Interviewer: A tyrosine lies among charged and oily side chains on the helices of our target, a bacterial OmpH family outer membrane protein. The target sequence is: MQKKKDAMQQKLDERQSKLVQFKKELDKQSMMLSMDAKEDKAKEFERQRREFKYFYDDLVQQMRKTELEAKKKLVRELEKVISKIGKEGKYDLILERRTSGIMHYSKALDITDEVTKAYDRSKQ

The binder is a nanobody, numbered sequentially along its chain rather than by an antibody scheme. It starts as: QVQLQESGGGLVQAGGSLRLSCAASGRTSSLIAMGWFRQAPGKEREFVAAITLAFGSPKYVDSVKGRFTISRDNSKNTVYLEMNSLKPEDTAVYYCGAIDSYLFNLNDPSNYGYWGQGTQVTVSS

Predicted structure:
């Protein structure tokens, strides 16, 4: 996950460098430009800035989609592990504590560590 | 439009640890990066660490690499600076800054459009 984030950040950095360079050249030339030329350059800078914003937002959205798919995969893998534990331990019901509306339970019924260990073994 | 509030500063012995926090409020959805700078008496404000908010990519000044860690929370409105193995040379007022422009260099203070009021960190020998 972090390698993919680093690669996306590198793409942003490369494209941002081009926009920064354009702005530097515009500022350097601004004293020598007519009012019409300043307006034309400002419009072009705003166009490039908007294109970079879309590029930035698109990369952020791609990353969020990738994270969601990874989370869904993790949930599906955990469901398989939990189902196996439920069958082997002959549990009638297994609930996730935070989302199930449980207001009290015995700590002896908490199988979180067993599930974590089983999941880790399934990933070797 | 954006307000930054630092916290977590204080007095600590050399070798100790502190955790600075910077909470952003206001129009925070426009923020691209946040960072930490520090200013010792008689010196210019110097870059310490910064992080991009979308992908969490950190940057550090060399003198703090391996000792300081910058991170952000899931909301991307708060950044943290975990400072370990503190030295007397780390004594300064630490400022949180934020960038809301796509044109930036993380270690250039002129690229930061918003600043907090600062929090004092004092490391005694």
């Amino acid at each position: 996950m972090q390698k993919k984030k680093d690669a996306m950040q590198q793409k942003l950095d490369e494209r941002q460098s081009k926009l920064v360079q354009f702005k530097k050249e515009l500022d350097k030339q601004s004293m020598m430009l007519s009012m019409d030329a300043k307006e034309d350059k400002a419009k072009e800078f705003e166009r490039q800035r908007r294109e970079f914003k879309y590029f930035y937002d698109d990369l952020v959205q791609q990353m969020r989609k990738t994270e969601l798919e990874a989370k869904k995969k993790l949930v599906r893998e955990l469901e398989k592990v939990i189902s196996k534990i439920g069958k082997e331990g002959k549990y009638d019901l297994i609930l996730e504590r935070r989302t199930s509306g449980i207001m009290h339970y015995s700590k002896a019924l908490d199988i979180t560590d067993e599930v974590t260990k089983a999941y880790d073994r399934s990933k070797q | 439009q954006v307000q930054l509030q630092e916290s977590g500063g204080g007095l600590v012995q050399a070798g100790g640890s502190l955790r600075l926090s910077c909470a952003a409020s206001g129009r925070t959805s426009s923020l691209i990066a946040m960072g930490w700078f520090r200013q010792a008496p008689g010196k210019e404000r110097e870059f310490v660490a910064a992080i991009t908010l979308a992908f969490g990519s950190p940057k550090y000044v060399d003198s703090v690499k391996g000792r300081f860690t910058i991170s952000r929370d899931n909301s991307k409105n708060t950044v943290y600076l975990e400072m370990n193995s503190l030295k007397p040379e780390d004594t300064a007022v630490y400022y949180c800054g934020a960038i809301d422009s796509y044109l930036f260099n993380l270690n250039d203070p002129s690229n930061y459009g918003y600043w907090g009021q600062g929090t004092q960190v004092t490391v005694s020998s």

What kind of evidence do we have?

Designer: The structures and binding outcomes here are all computational predictions, computed rather than measured. Each mutant is compared with the parent, the best design so far.

Interviewer: What does A54S/L103M do, in the binder's CDR2 and CDR3 loops?

Designer: The calculation disfavors it. It adds a hydroxyl in CDR2 and a more flexible chain in CDR3, but neither parent nor mutant is placed reliably on the target, so contacts cannot explain the result.

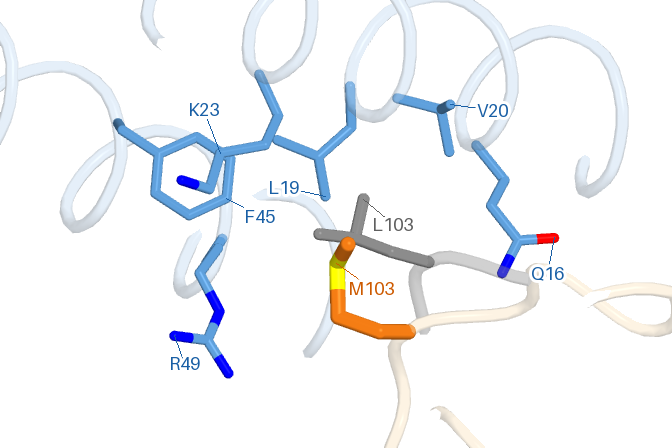
L103M is shown near the target's Leu19 and Phe45, with the old side chain gray, the new one orange and target residues blue. Each close-up shows one of several predicted models, with close polar atoms joined by dashes; only those that persist from model to model count as bonds in the text.

Interviewer: And Y102T/L103H?

Designer: This mutant is disfavored. Both CDR3 positions become more polar, but the binder's placement remains too uncertain to give a structural reason.

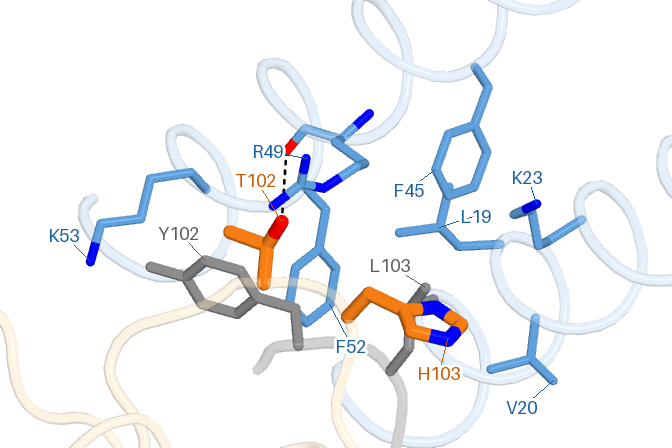
Y102T/L103H is shown with the target's Leu19, Arg49 and Phe52.

Interviewer: How about K59R/L103I?

Designer: It is favored and becomes the parent. The binder now has a defined position, with its Ile103 against the target's Leu19 and Phe45, while Arg59 in CDR2 finds no consistent partner. A branched hydrocarbon plausibly suits that oily patch, though the two substitutions are not separated.

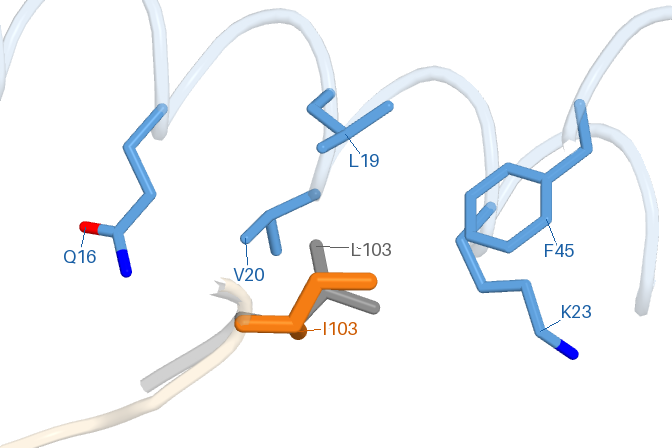
L103I is shown with the target's Leu19, Val20 and Phe45.

Interviewer: What happens with I32K/T52L?

Designer: The calculation strongly favors it, so both carry forward. In CDR1, Lys32 rests on the target's Tyr56 as isoleucine does in the parent. In CDR2, Leu52 still touches the target's Gln9 but loses threonine's hydrogen bond to it.

Those local changes explain little. Elsewhere, the binder's Tyr102 gains a hydrogen bond to the target's Asp57, its Ile103 reaches the target's Arg49, and its Arg72 no longer sits close to the target's like-charged Lys5. I infer that the whole binder seats better.

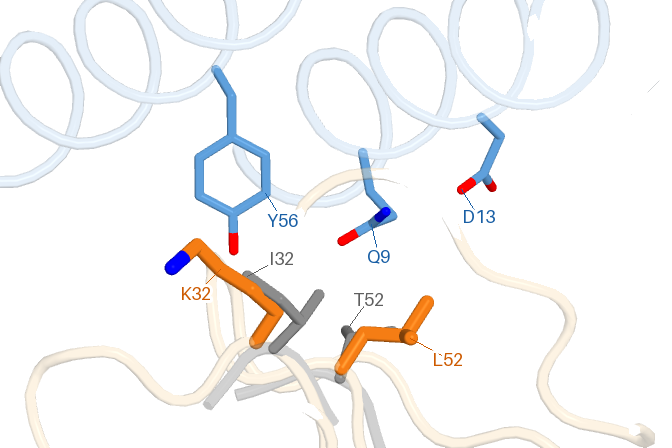
I32K/T52L is shown with the target's Gln9, Asp13 and Tyr56.

Interviewer: And S101D/L106E/N111D, which puts acids into CDR3?

Designer: That is favored too, making it the new parent. None of the original residues holds a steady contact, but Asp101 forms a salt bridge with the target's Arg49, and the binder's Ile103 gains the target's Phe52. Glu106 and Asp111 remain without partners. Pairing opposite charges is the likeliest explanation, although no mutant isolates it.

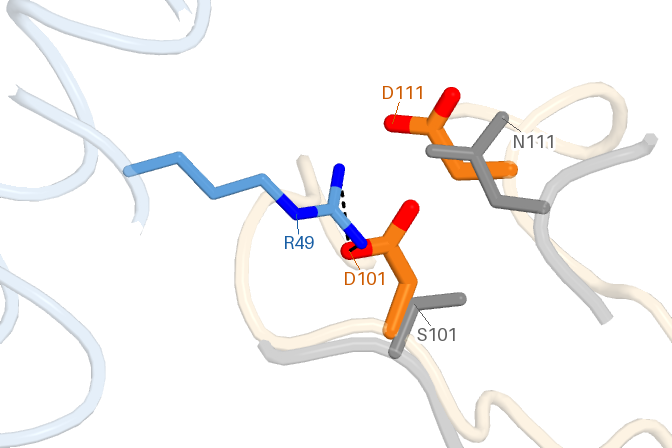
S101D and N111D are shown with the target's Arg49.

Interviewer: What about K32A/Y102W/I103F?

Designer: It is heavily disfavored. Ala32 only grazes the target's Tyr56. The parent's Tyr102 lies along the target's Phe52, Lys53 and Tyr56, hydrogen-bonding to Asp57 and, through a backbone bond, to Gln16. Tryptophan keeps much of that packing but neither bond. Phe103 keeps the target's Leu19 and Val20 but loses Phe52. Larger rings apparently do not make up for these losses.

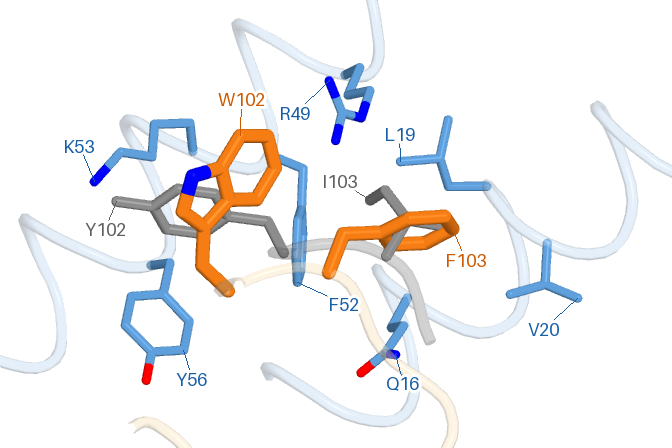
Y102W/I103F is shown with the target's Leu19, Val20, Phe52 and Tyr56.

Interviewer: How does L52Q/F55W/S57T fare in CDR2?

Designer: The calculation disfavors it by a wide margin. The parent's Phe55 nestles among the target's Lys5, Met8, Gln9, Leu12, Leu59, Val60 and Met63. Tryptophan retains all but Lys5, and both it and Thr57 hydrogen-bond to Gln9. However, Gln52 merely brushes the target, and the binder's Ala54 leaves the target's Tyr56. A looser fit may outweigh the added bonds.

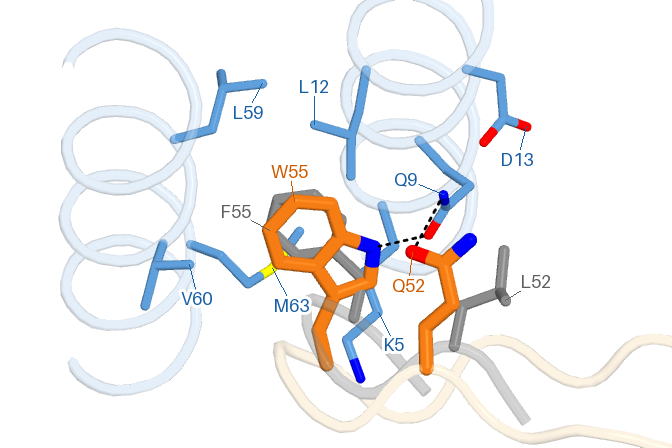
F55W and L52Q are shown with the target's Gln9, Leu12, Val60 and Met63.

Interviewer: And L52V/R59Y?

Designer: Disfavored. The shorter Val52 hardly reaches the target's Gln9. In this parent, Arg59 makes a salt bridge with the target's Asp13, and neutral tyrosine offers only a hydrogen bond in its place. Either loss could matter.

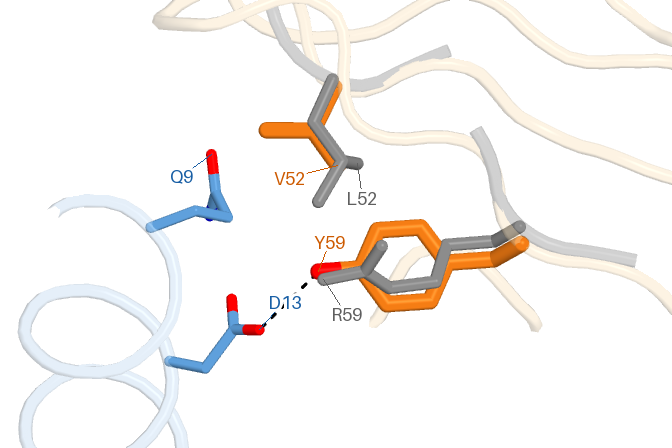
L52V/R59Y is shown with the target's Gln9 and Asp13.

Interviewer: What comes of L52G/F55L/I103Q?

Designer: It is strongly disfavored, and the binder can no longer be placed with confidence. Leu52 loses its side chain, Phe55 its ring, and Ile103 turns polar where the parent meets the target's Leu19, Val20 and Phe52. Removing so much nonpolar surface from both loops probably undermines the fit.

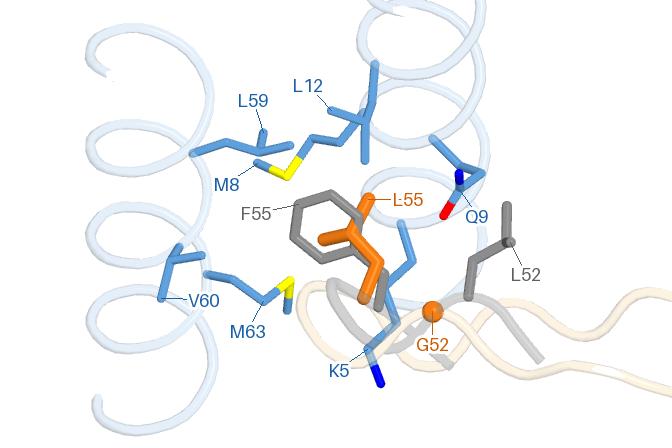
F55L and L52G are shown with the target's Met8, Gln9, Leu12 and Met63.

Interviewer: What does the calculation make of S57N/Y102N?

Designer: It disfavors the pair. Asn57 still touches the target's Gln9 and adds a hydrogen bond to Asp6. Asn102 keeps the backbone bond to the target's Gln16 and contact with Phe52, but gives up Lys53, Tyr56 and Asp57. A small amide seems unable to span that surface.

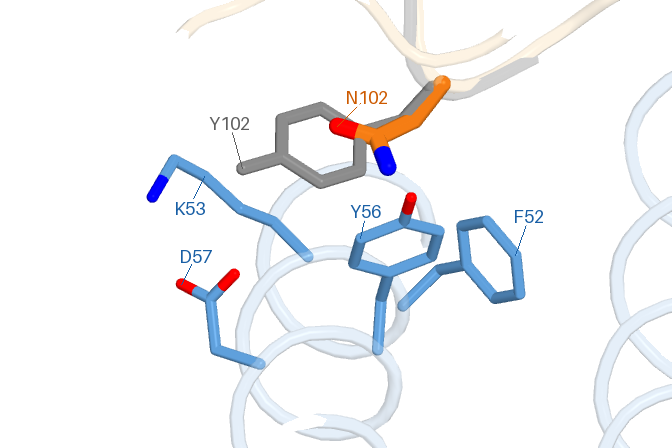
Y102N is shown with the target's Phe52, Lys53, Tyr56 and Asp57.

Interviewer: And Y102F/F104L?

Designer: This one is sharply disfavored. Without the hydroxyl, Phe102 sits against the target's Leu19, Arg49 and Phe52, with no bond to Asp57 or Gln16. Where the parent's Phe104 leans on Gln16, Leu104 makes a backbone bond to it and meets the target's Leu19 and Val20, which the binder's Ile103 loses. The binder's Leu52 also leaves the target's Gln9. New hydrogen bonds from the binder's Ser57 and Glu106 apparently cannot offset the rearrangement.

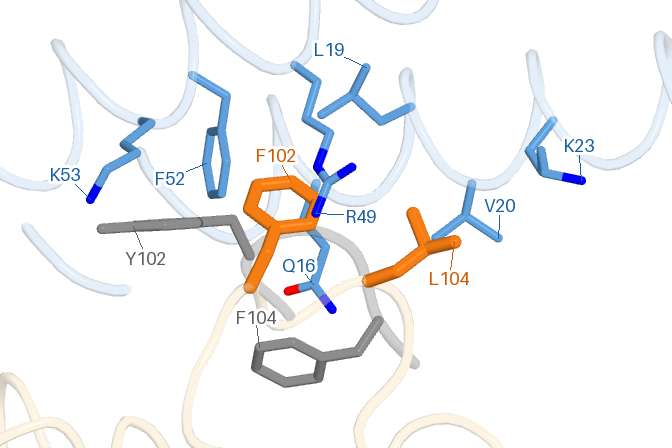
Y102F/F104L is shown with the target's Gln16, Leu19, Val20 and Phe52.

Interviewer: What about F55Q/Y102F?

Designer: The calculation weighs heavily against it. Gln55 hydrogen-bonds to the target's Lys5 and Gln9 and keeps Val60 and Met63, but abandons Met8, Leu12 and Leu59. The binder's Leu52 and Ser57 also lose the target's Gln9. Here Phe102 keeps most of tyrosine's contacts, apart from the target's Asp57. Despite a new salt bridge from the binder's Asp108 to the target's Lys24, a polar amide seems a poor match for that oily pocket, though the missing hydroxyl may contribute.

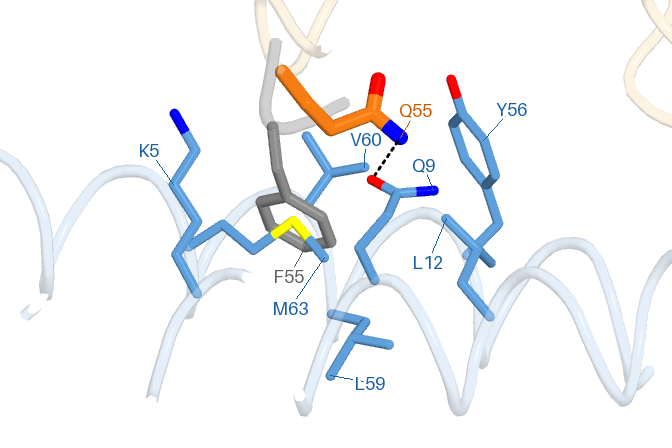
F55Q is shown with the target's Gln9, Leu12, Leu59 and Met63.

Interviewer: How do the arginines of K32R/L52R/Y102R do?

Designer: They are disfavored, and the binder shifts. Arg32, Arg52 and Arg102 form salt bridges with the target's Asp57, Asp13 and Glu46, respectively. Yet Arg32 also nears the target's Lys53, and Arg102 crowds its Arg49, both like charges. Tyrosine's contacts vanish, as does the salt bridge from the binder's Asp101. On a surface of mixed charge, the new attractions seem to bring repulsions with them.

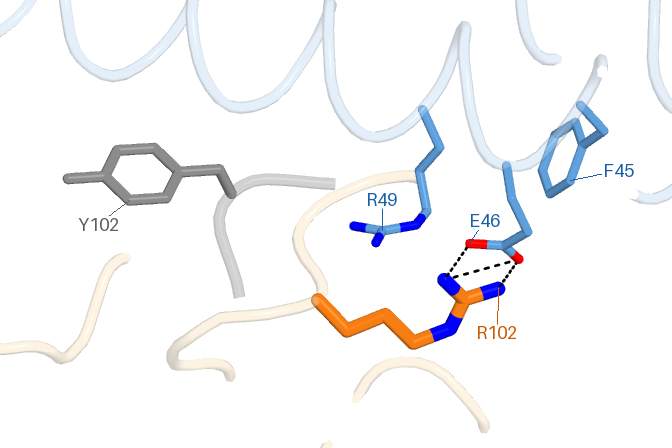
Y102R is shown with the target's Phe45, Glu46 and Arg49, with the old binder laid onto the new pose.

Interviewer: And S57N/Y102Q?

Designer: The calculation disfavors this mutant. Asn57 again bonds to the target's Asp6. Gln102 keeps the backbone bond to the target's Gln16 and, being longer than asparagine, reaches Lys53 as well as Phe52, but still misses Tyr56 and Asp57. Since both amide mutants carry S57N, I cannot blame the lost tyrosine alone.

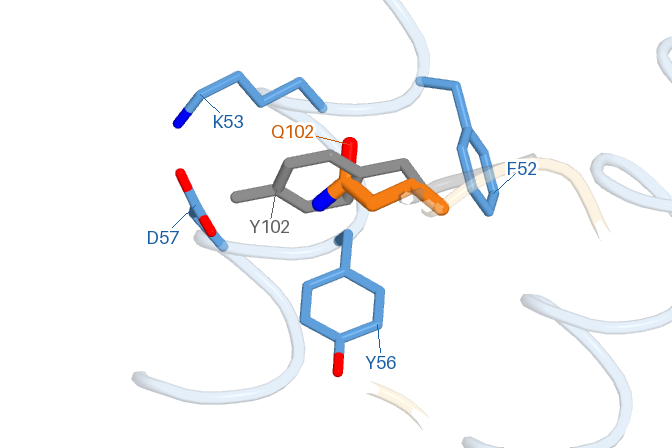
Y102Q is shown with the target's Phe52, Lys53, Tyr56 and Asp57.

Interviewer: What happens with A54S/P109E/S110D?

Designer: The calculation is essentially indifferent, so the parent stays. Ser54 preserves alanine's contact with the target's Tyr56 and adds a hydrogen bond to Gln9, with no evident net benefit. Positions 109 and 110 in CDR3 have no lasting target contact before or after.

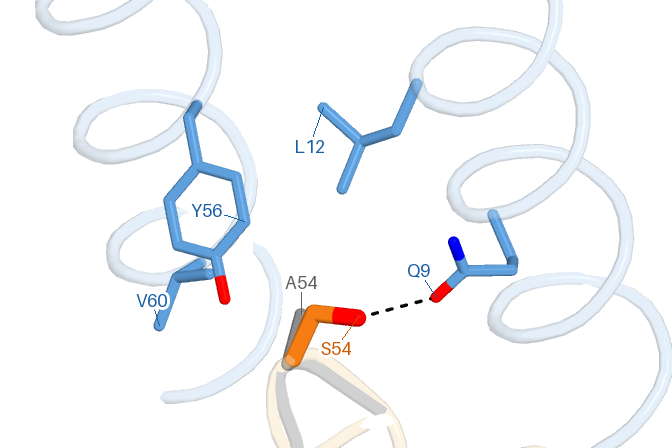
A54S is shown with the target's Gln9 and Tyr56.

Interviewer: And L52W/I103V/F104H?

Designer: It is strongly disfavored. Trp52 spreads from the target's Gln9 onto Leu12, Gln16 and Tyr56, and His104 adds a hydrogen bond to Gln16. The smaller Val103 keeps the target's Leu19 and Val20 but trades Phe52 for Arg49. That trade may hurt, but the contacts do not explain so large a drop.

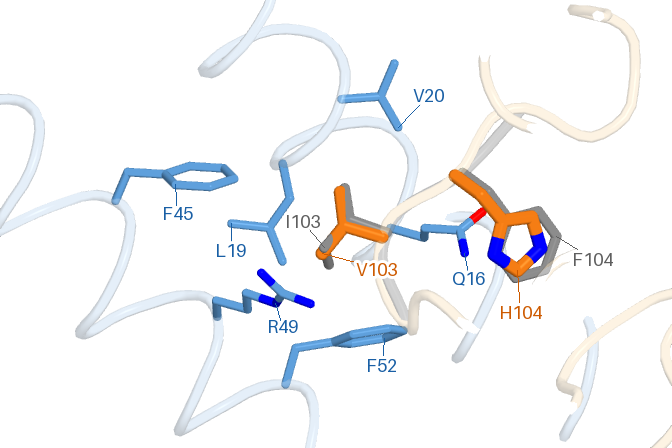
I103V and F104H are shown with the target's Gln16, Leu19, Val20 and Phe52.

Interviewer: Which design comes out best overall?

Designer: The one carrying I32K/T52L/K59R/S101D/L103I/L106E/N111D. The calculation favors it greatly over the start and predicts its interface with confidence. Its sequence is: QVQLQESGGGLVQAGGSLRLSCAASGRTSSLKAMGWFRQAPGKEREFVAAILLAFGSPRYVDSVKGRFTISRDNSKNTVYLEMNSLKPEDTAVYYCGAIDDYIFNENDPSDYGYWGQGTQVTVSS

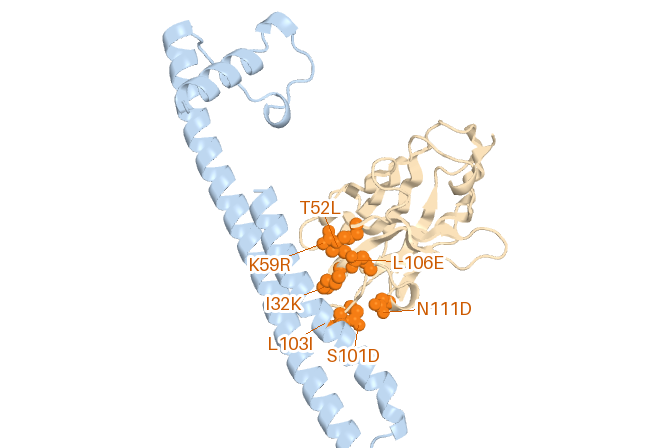
The final complex is shown with the target pale blue, the binder pale orange and side chains that differ from the start as orange spheres.

Interviewer: So what does this target want from a binder?

Designer: The predictions favor nonpolar anchors in both CDR2 and CDR3, flanked by matched charges. The binder's Phe55 fills the pocket around the target's Met8, Leu12, Leu59, Val60 and Met63, and its Ile103 covers Leu19, Val20 and Phe52. Its Tyr102 supplies a ring for the target's Phe52, Lys53 and Tyr56, plus a hydroxyl for Asp57.

Around these, the predictions favor an acid at binder position 101 for the target's Arg49, and arginine at 59 for its Asp13. The binder's Lys32 and small Ala54 rest on the target's Tyr56, its Leu52 and Ser57 on Gln9, and its Phe104 on Gln16.

The predictions argue against resizing the anchors, trading their packing for polar bonds, or putting positive charge beside the target's Arg49 and Lys53. Since the substitutions always come in groups, these single-position preferences remain inferences.